# Design review: a nanobody against a YdhG-like domain-containing protein

A tyrosine on a helix is the landmark of this site on the target, a YdhG-like domain-containing protein. It offers a ring to pack against and a hydroxyl for hydrogen bonding, near a methionine, a tryptophan and a loop rich in charged residues. All structures and outcomes here are computed predictions from a modelled interface, and none has been measured.

Target sequence: MPLRPAEGAPEKLIPVFQELKKLLVPFAAGLKVTDEPRHYALTGPSTPASRGKEVWFGGAVVAKRYVSFHLMPVYAFPDLLRNVSPALKQRMQGKSCFNFTRIDPELISELKRLVKSGYARFKKEGLISS

Starting nanobody: QVQLVESGGGLVQAGGSLRLSCAASGFTLIPFEEAWYRQAPGKEREWVAAIFILSGETKYADSVKGRFTISRDNAKNTVYLQMNSLKPEDTAVYYCYVFGRGHYWGQGTQVTVSA

Folding the sequences together gives this model.
């Protein structure tokens, strides 16, 4: 099933979504952008390293009771999580999704650094060009 | 549209071998994980093996290590499960699974191992 925003999600999640979206916007140049009221996503174009297929970099999606932040570099390269704080790890669901019901400035700053590291890693591996 | 089609199941005697195939189509994004799961009658679906396309790493459940091998043919966009030294307890419906931007499952293929 493709990832989609939930019906009936509380409006209080919209500010959370907007703050998490801000973490991705700086990396949008050269990527395909999904920019919708409850769904933001960045997808890299095909490269030789991605075997001619597009690569999902990450996104934010308004779910029913939280906003899900997806960062695919940590799925592909789990070493990026080595120094992630216990507090941020507690927000993880699965291998690459971080769930938020509210903004915690320290966790957002940490996540911002992780996004930068993830982007740098995808560039190093040839999954994102330029 | 995304499709996953399993094939290669059947009836085999204990000690025998089968190779399952999962042909994927309709994906525009490279998957992050491809896997096989199985479900025996009256039991929960259980993970069997996974291959991670970007790293090339493979992982196996303890019950199948040394007997099963997961692999992929990039040109055919097909994932394989080579099952050797089959046992009656390997009898199950085997499901192909793919994780990309979403979770995708095949319809399953029956494997029956007779004593």
């Amino acid at each position: 099933m493709p990832l989609r925003p939930a019906e009936g999600a509380p409006e209080k999640l919209i500010p959370v979504f907007q703050e998490l979206k801000k973490l991705l916007v700086p990396f949008a140049a050269g990527l395909k952008v999904t920019d919708e009221p409850r769904h933001y996503a960045l997808t890299g174009p095909s490269t030789p390293a991605s075997r001619g297929k597009e690569v999902w970099f990450g996104g934010a999606v308004v779910a029913k009771r939280y906003v899900s932040f997806h960062l695919m570099p940590v799925y592909a390269f789990p070493d990026l999580l080595r120094n992630v704080s216990p507090a941020l790890k507690q927000r993880m669901q699965g291998k690459s999704c971080f769930n938020f019901t509210r903004i915690d400035p320290e966790l957002i700053s940490e996540l911002k650094r992780l996004v930068k590291s993830g982007y740098a890693r995808f560039k190093k591996e040839g999954l994102i060009s330029s | 549209q995304v499709q996953l089609v399993e094939s290669g199941g059947g009836l085999v005697q204990a000690g025998g071998s089968l190779r399952l195939s999962c042909a994927a189509s309709g994906f525009t994004l490279i998957p992050f994980e491809e896997a096989w799961y199985r479900q025996a009658p009256g039991k929960e679906r259980e993970w069997v093996a996974a291959i991670f396309i970007l790293s090339g790493e493979t992982k196996y459940a303890d019950s199948v290590k040394g007997r099963f091998t997961i692999s992929r043919d990039n040109a055919k966009n097909t994932v394989y499960l080579q099952m050797n030294s089959l046992k009656p307890e390997d009898t199950a419906v085997y499901y192909c699974y793919v994780f990309g931007r979403g979770h995708y499952w095949g319809q399953g293929t029956q494997v029956t191992v007779s004593a």

Numbering is sequential along each chain and follows no antibody scheme. At the start, binder E33 lies against that tyrosine, Y75, hydrogen bonds to it and forms a salt bridge with target K95. Binder F52 and F99 also meet Y75, while binder F32 sits among target W56, M72, Y75 and A76. In CDR1, T28 and I30 pair their backbones with that of target E54.

Each mutant is built on and compared with the template, meaning the best design so far.

## 1. F27W/Y104I

The calculation is essentially indifferent to this pair. In CDR1, binder F27 only grazes target K53, and tryptophan does the same. In CDR3, Y104 has a marginal contact with target M1 that isoleucine does not keep. Both side chains seem too peripheral to matter much, and the starting design remains the template.

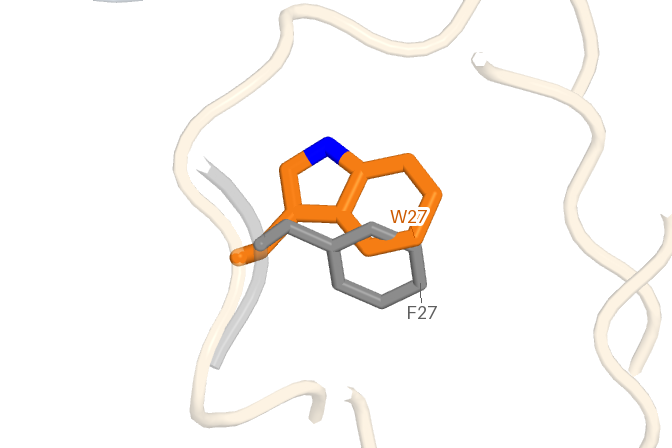
F27W is shown with no target residue near enough to draw; in the close-ups, old side chains are gray, new ones orange and target residues blue. In every panel, a dashed line is a polar contact in that particular model; the discussion ignores those that don't recur across predictions.

## 2. L29W

This substitution is expected to hurt. Tryptophan at this CDR1 position rests against target E54, as leucine does, and finds no new partner. Meanwhile binder I30 loses its packing with target K53, and binder R101 its hydrogen bond to target H39. The bulky indole may disturb its neighbors without offering anything in return, and it is not kept.

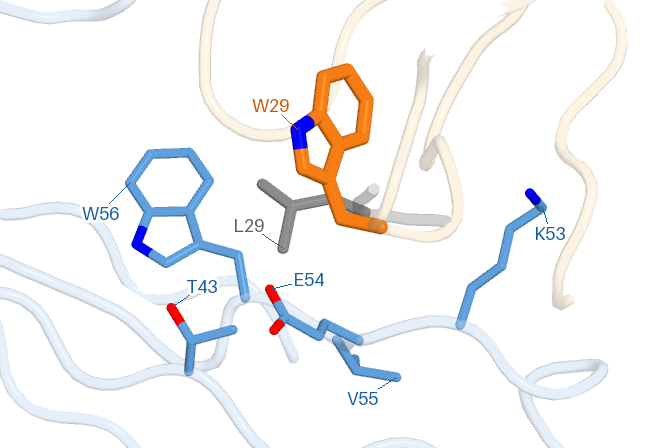
L29W is shown with target T43, K53, E54, V55 and W56.

## 3. F27P

By the model, this mutant is about as likely to bind as the template. The glancing contact of binder F27 with target K53 gives way to a backbone hydrogen bond, and framework R72 is no longer close to the like charge of target R51. Neither change yields a net benefit, so the template stands. With both tryptophan and proline tolerated, position 27 appears to ask little of its side chain.

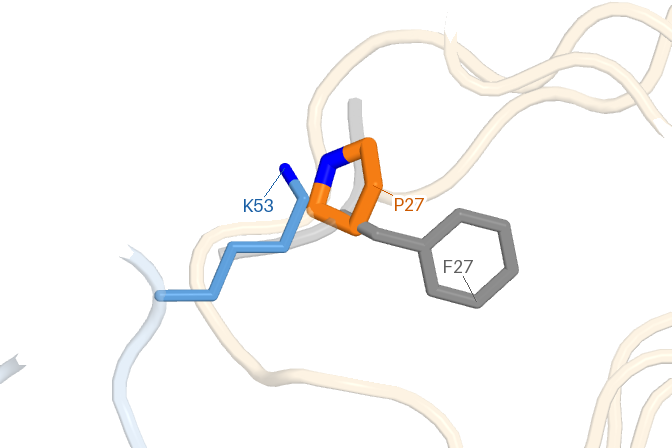
F27P is shown beside target K53.

## 4. E33W/F52Y

The calculation strongly disfavors this pair. In the template, E33 of CDR1 and F52 of CDR2 both press on target Y75, and E33 pairs with target K95. The mutant cannot be placed reliably on the target, so its contacts are unknown. Trading a carboxylate for a large neutral ring plausibly costs the salt bridge, but the hydroxyl added at position 52 may share the blame. Both substitutions are dropped.

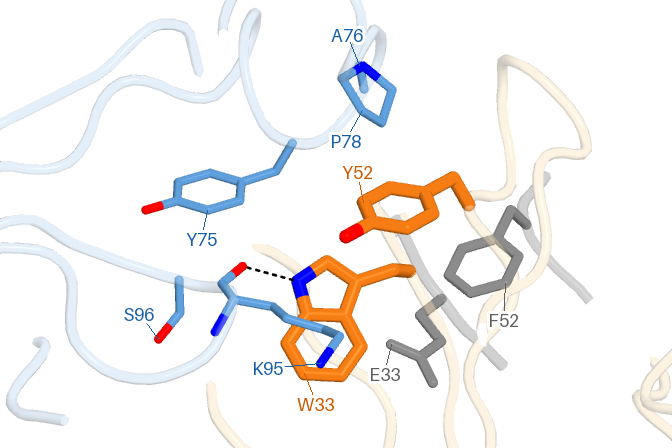
E33W/F52Y is shown with target Y75, A76, P78, K95 and S96.

## 5. F32I/L54Y

Together these substitutions are computed to be highly unfavorable. Binder F32 normally fills the hydrophobic pocket of target W56, M72, Y75 and A76, while L54 in CDR2 covers target A76 and L127. The model finds no dependable arrangement for the mutant. A branched isoleucine may fill the pocket poorly, or tyrosine may crowd its edge; the pair does not separate these possibilities. The template is unchanged.

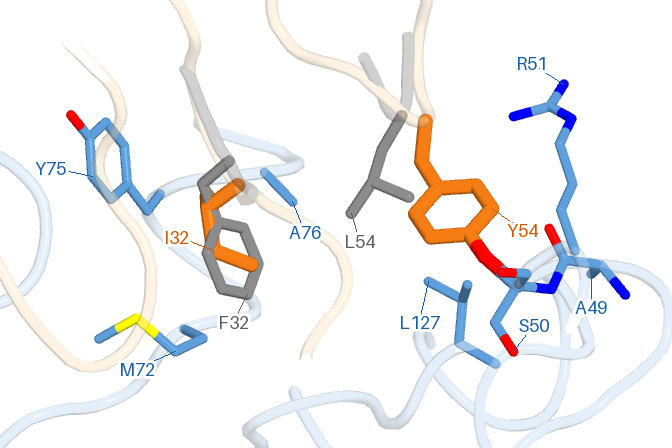
F32I/L54Y is shown with target A49, S50, R51, M72, Y75, A76 and L127.

## 6. G100A

This substitution is expected to help. In CDR3, G100 just brushes target W56, and alanine has no stable target contact, so direct packing does not explain the gain. However, binder L29 now reaches W56. The methyl group may restrict the flexibility of CDR3 and help neighboring CDR1 settle. The mutant becomes the template.

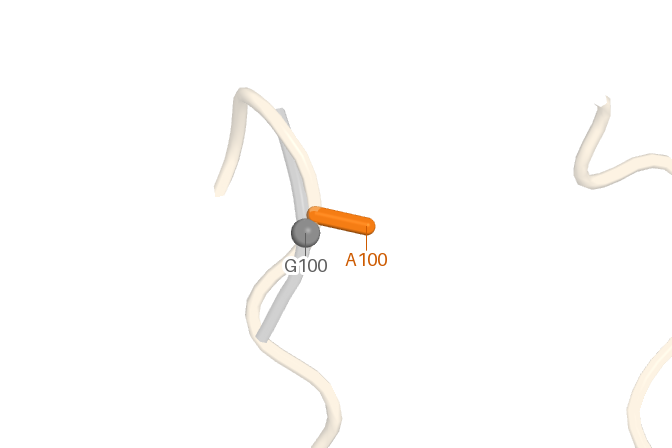
G100A is shown with no target residue within drawing range.

## 7. L29F/G102S

The calculation favors this pair. Binder F29 keeps leucine's contacts with target E54 and W56 and extends to T43. In CDR3, G102 skims target M1, P2 and L3, whereas serine skims only L3. Elsewhere, binder F52 gains packing with target K95, and binder S55 with target F77. Backbone hydrogen bonds are lost between binder F27 and target K53, and between binder H103 and target M1.

A phenyl ring may suit this strand surface better than leucine or the bulkier tryptophan, although tryptophan was tested on an earlier template and neither substitution here is isolated. Both enter the template.

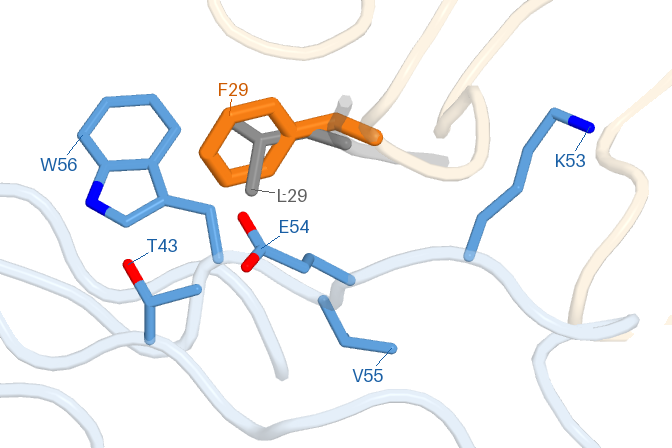
L29F is shown with target T43, K53, E54, V55 and W56.

## 8. E33D/Y97G

This mutant is far less likely to bind, by the model. Binder D33 still packs and hydrogen bonds with target Y75, but the salt bridge to K95 is gone, presumably because aspartate is too short. Glycine removes the faint contact of binder Y97 with Y75, along with a ring that may support the base of CDR3. Binder L54 picks up target F77, while R101 loses its bond to target H39. Either substitution could be responsible, and neither is retained.

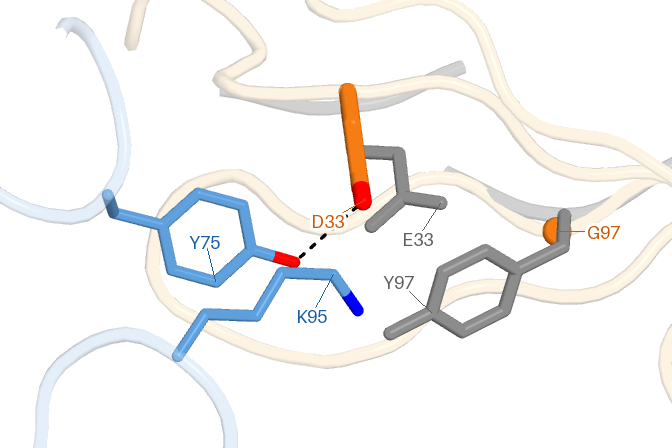
E33D/Y97G is shown with target Y75 and K95.

## 9. T28Y

Tyrosine here is computed to be very unfavorable. Binder T28 holds target E54 through a backbone hydrogen bond. Y28 preserves it and adds packing and further hydrogen bonding with the same residue. These contacts do not explain the result, a reminder that a busier interface need not be a better one. The template keeps threonine.

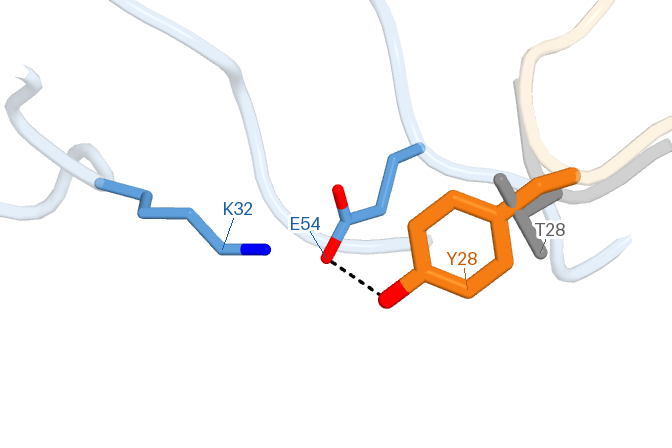
T28Y is shown with target K32 and E54.

## 10. F32D

This substitution is expected to hurt badly. The binder ring that lies against target W56, M72, Y75 and A76 becomes a small, charged group, and no trustworthy pose emerges. Aspartate would probably leave the pocket underfilled and pay a high price for shedding water. As a single substitution, it ties the loss directly to position 32, and it is discarded.

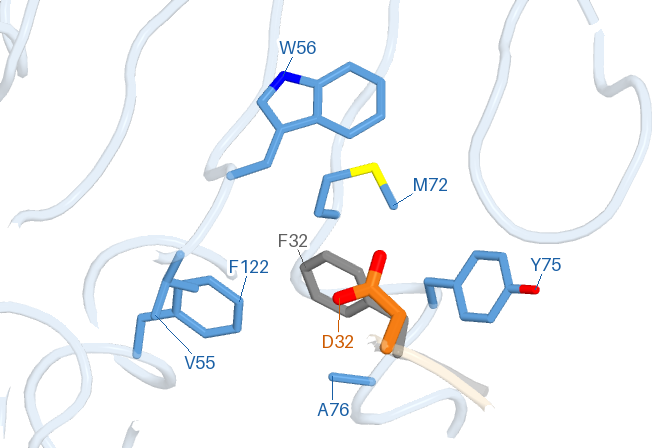
F32D, laid onto the template's pose, is shown with target V55, W56, M72, Y75, A76 and F122.

## 11. E34D/S55E

This pair is disfavored by the calculation. Binder position 34 has no lasting target contact with either side chain. In CDR2, S55 lies against target F77, but glutamate does not. Its neighbors rearrange: F52 leaves target Y75 and K95, L54 trades target A76 for F77, and I53 gains target L127. A carboxylate may be unwelcome at this end of the target helix, though an indirect effect of E34D remains possible. The template stays as it is.

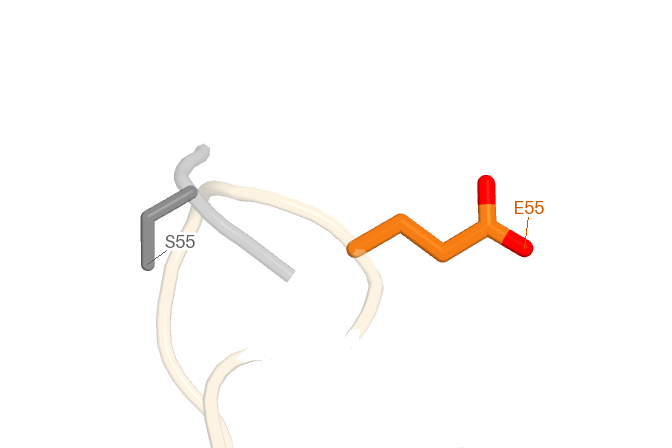
S55E is shown with the old binder laid onto the new pose and no target residue near enough to draw.

## 12. F32E

By the model, binding becomes much less likely. Glutamate replaces the binder ring that contacts target W56, M72, Y75 and A76, and the complex has no reliable geometry. Its extra length over aspartate brings no rescue, which suggests that this nonpolar pocket is a poor home for either acid. F32 stays.

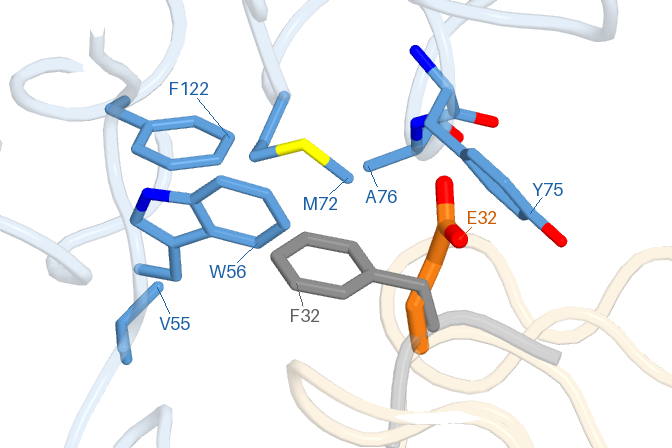
F32E, laid onto the template's pose, is shown with target V55, W56, M72, Y75, A76 and F122.

## 13. F32L

Leucine is strongly disfavored by the calculation. It retains target M72 and Y75 but no longer reaches W56 or A76. Binder I30 also loses target K53 and V55, L54 shifts from target A76 to F77, and F27 gains packing with target K53. Since leucine is uncharged, charge alone cannot explain the losses at position 32. The pocket seems to need the breadth and flatness of an aromatic ring, and the template keeps it.

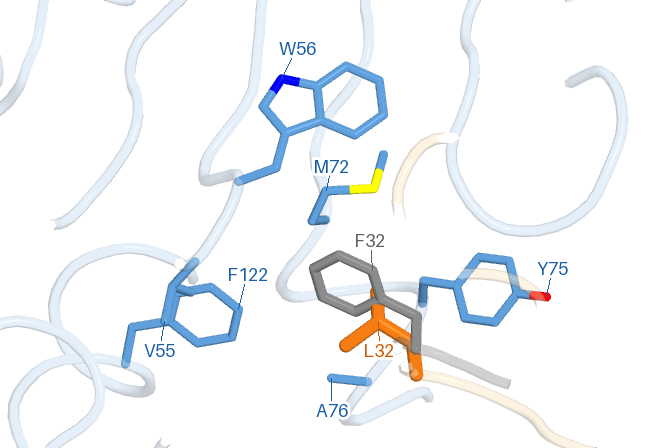
F32L is shown with target V55, W56, M72, Y75, A76 and F122.

## 14. R101Y

This CDR3 substitution is computed to be unfavorable. Binder R101 lies along target W56 and hydrogen bonds to H39. Tyrosine keeps W56 and adds target T43, but the hydrogen bond disappears and binder F29 loses its own contact with W56. The two binder rings may compete for one surface, whereas flexible arginine can share it. Arginine is retained.

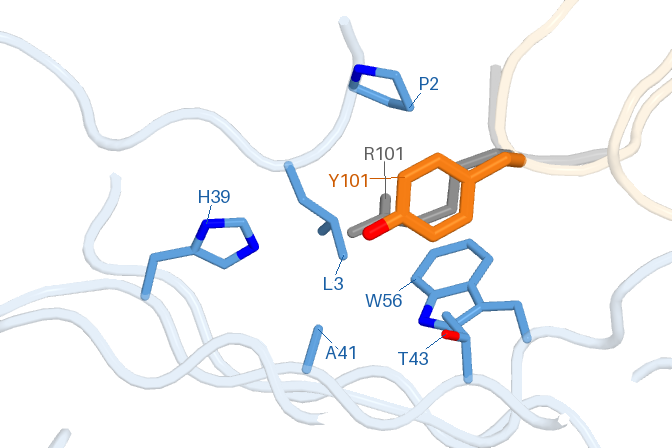
R101Y is shown with target P2, L3, H39, A41, T43 and W56.

## 15. S55R

Arginine here is computed to be favorable. Where binder S55 only meets target F77, R55 stretches across F77 and P78 and hydrogen bonds to the backbone of Y75 and A76. Carbonyl oxygens exposed at the end of a helix suit a positive hydrogen bond donor, which would also fit the poorer result with glutamate here. Binder F29 and F32 gain target V55, and F27 regains its backbone bond to target K53, while I30 loses contact with K53. The substitution is carried forward.

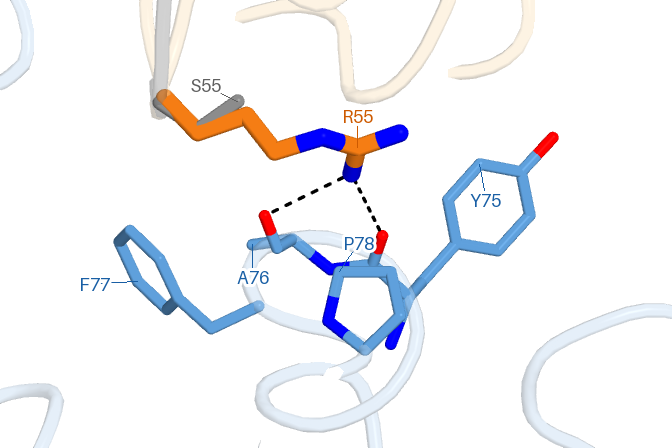
S55R is shown with target Y75, A76, F77 and P78.

## The resulting design

The best design overall is L29F/S55R/G100A/G102S. It is predicted to be far more likely to bind than the starting nanobody, and its interface is modelled with confidence.

Final sequence: QVQLVESGGGLVQAGGSLRLSCAASGFTFIPFEEAWYRQAPGKEREWVAAIFILRGETKYADSVKGRFTISRDNAKNTVYLQMNSLKPEDTAVYYCYVFARSHYWGQGTQVTVSA

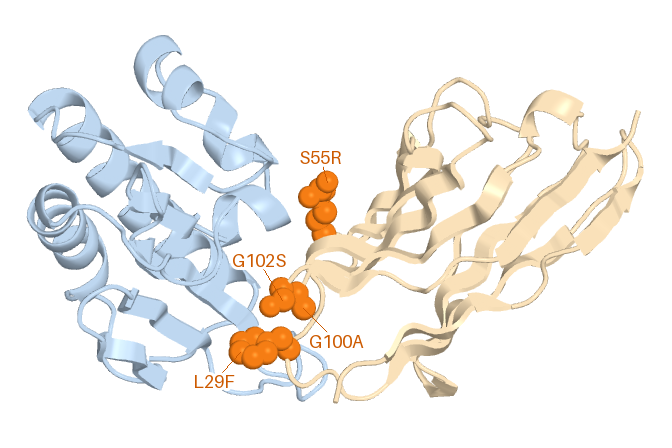
The whole final complex is shown with the target pale blue, the binder pale orange and the side chains that differ from the start as orange spheres.

## What this target wants from a binder

The predictions favor a CDR1 that pairs its backbone with target E54 and places phenylalanine at position 32, in the pocket lined by target V55, W56, M72, Y75, A76 and F122. They also favor glutamate at 33, long enough to engage both target Y75 and K95, and phenylalanine at 29, though the evidence for both comes from paired substitutions.

Around this core, the model prefers arginine at 55 for the target helix's backbone, arginine at 101 for target H39 and W56, and alanine over glycine at 100. Binder positions 27 and 104 appear tolerant.

The calculations argue against acidic or smaller aliphatic residues at 32, tryptophan at 29, and tyrosine at 28 or 101. With less certainty, they also discourage shortening or removing the acid at 33 and placing a negative charge at 55.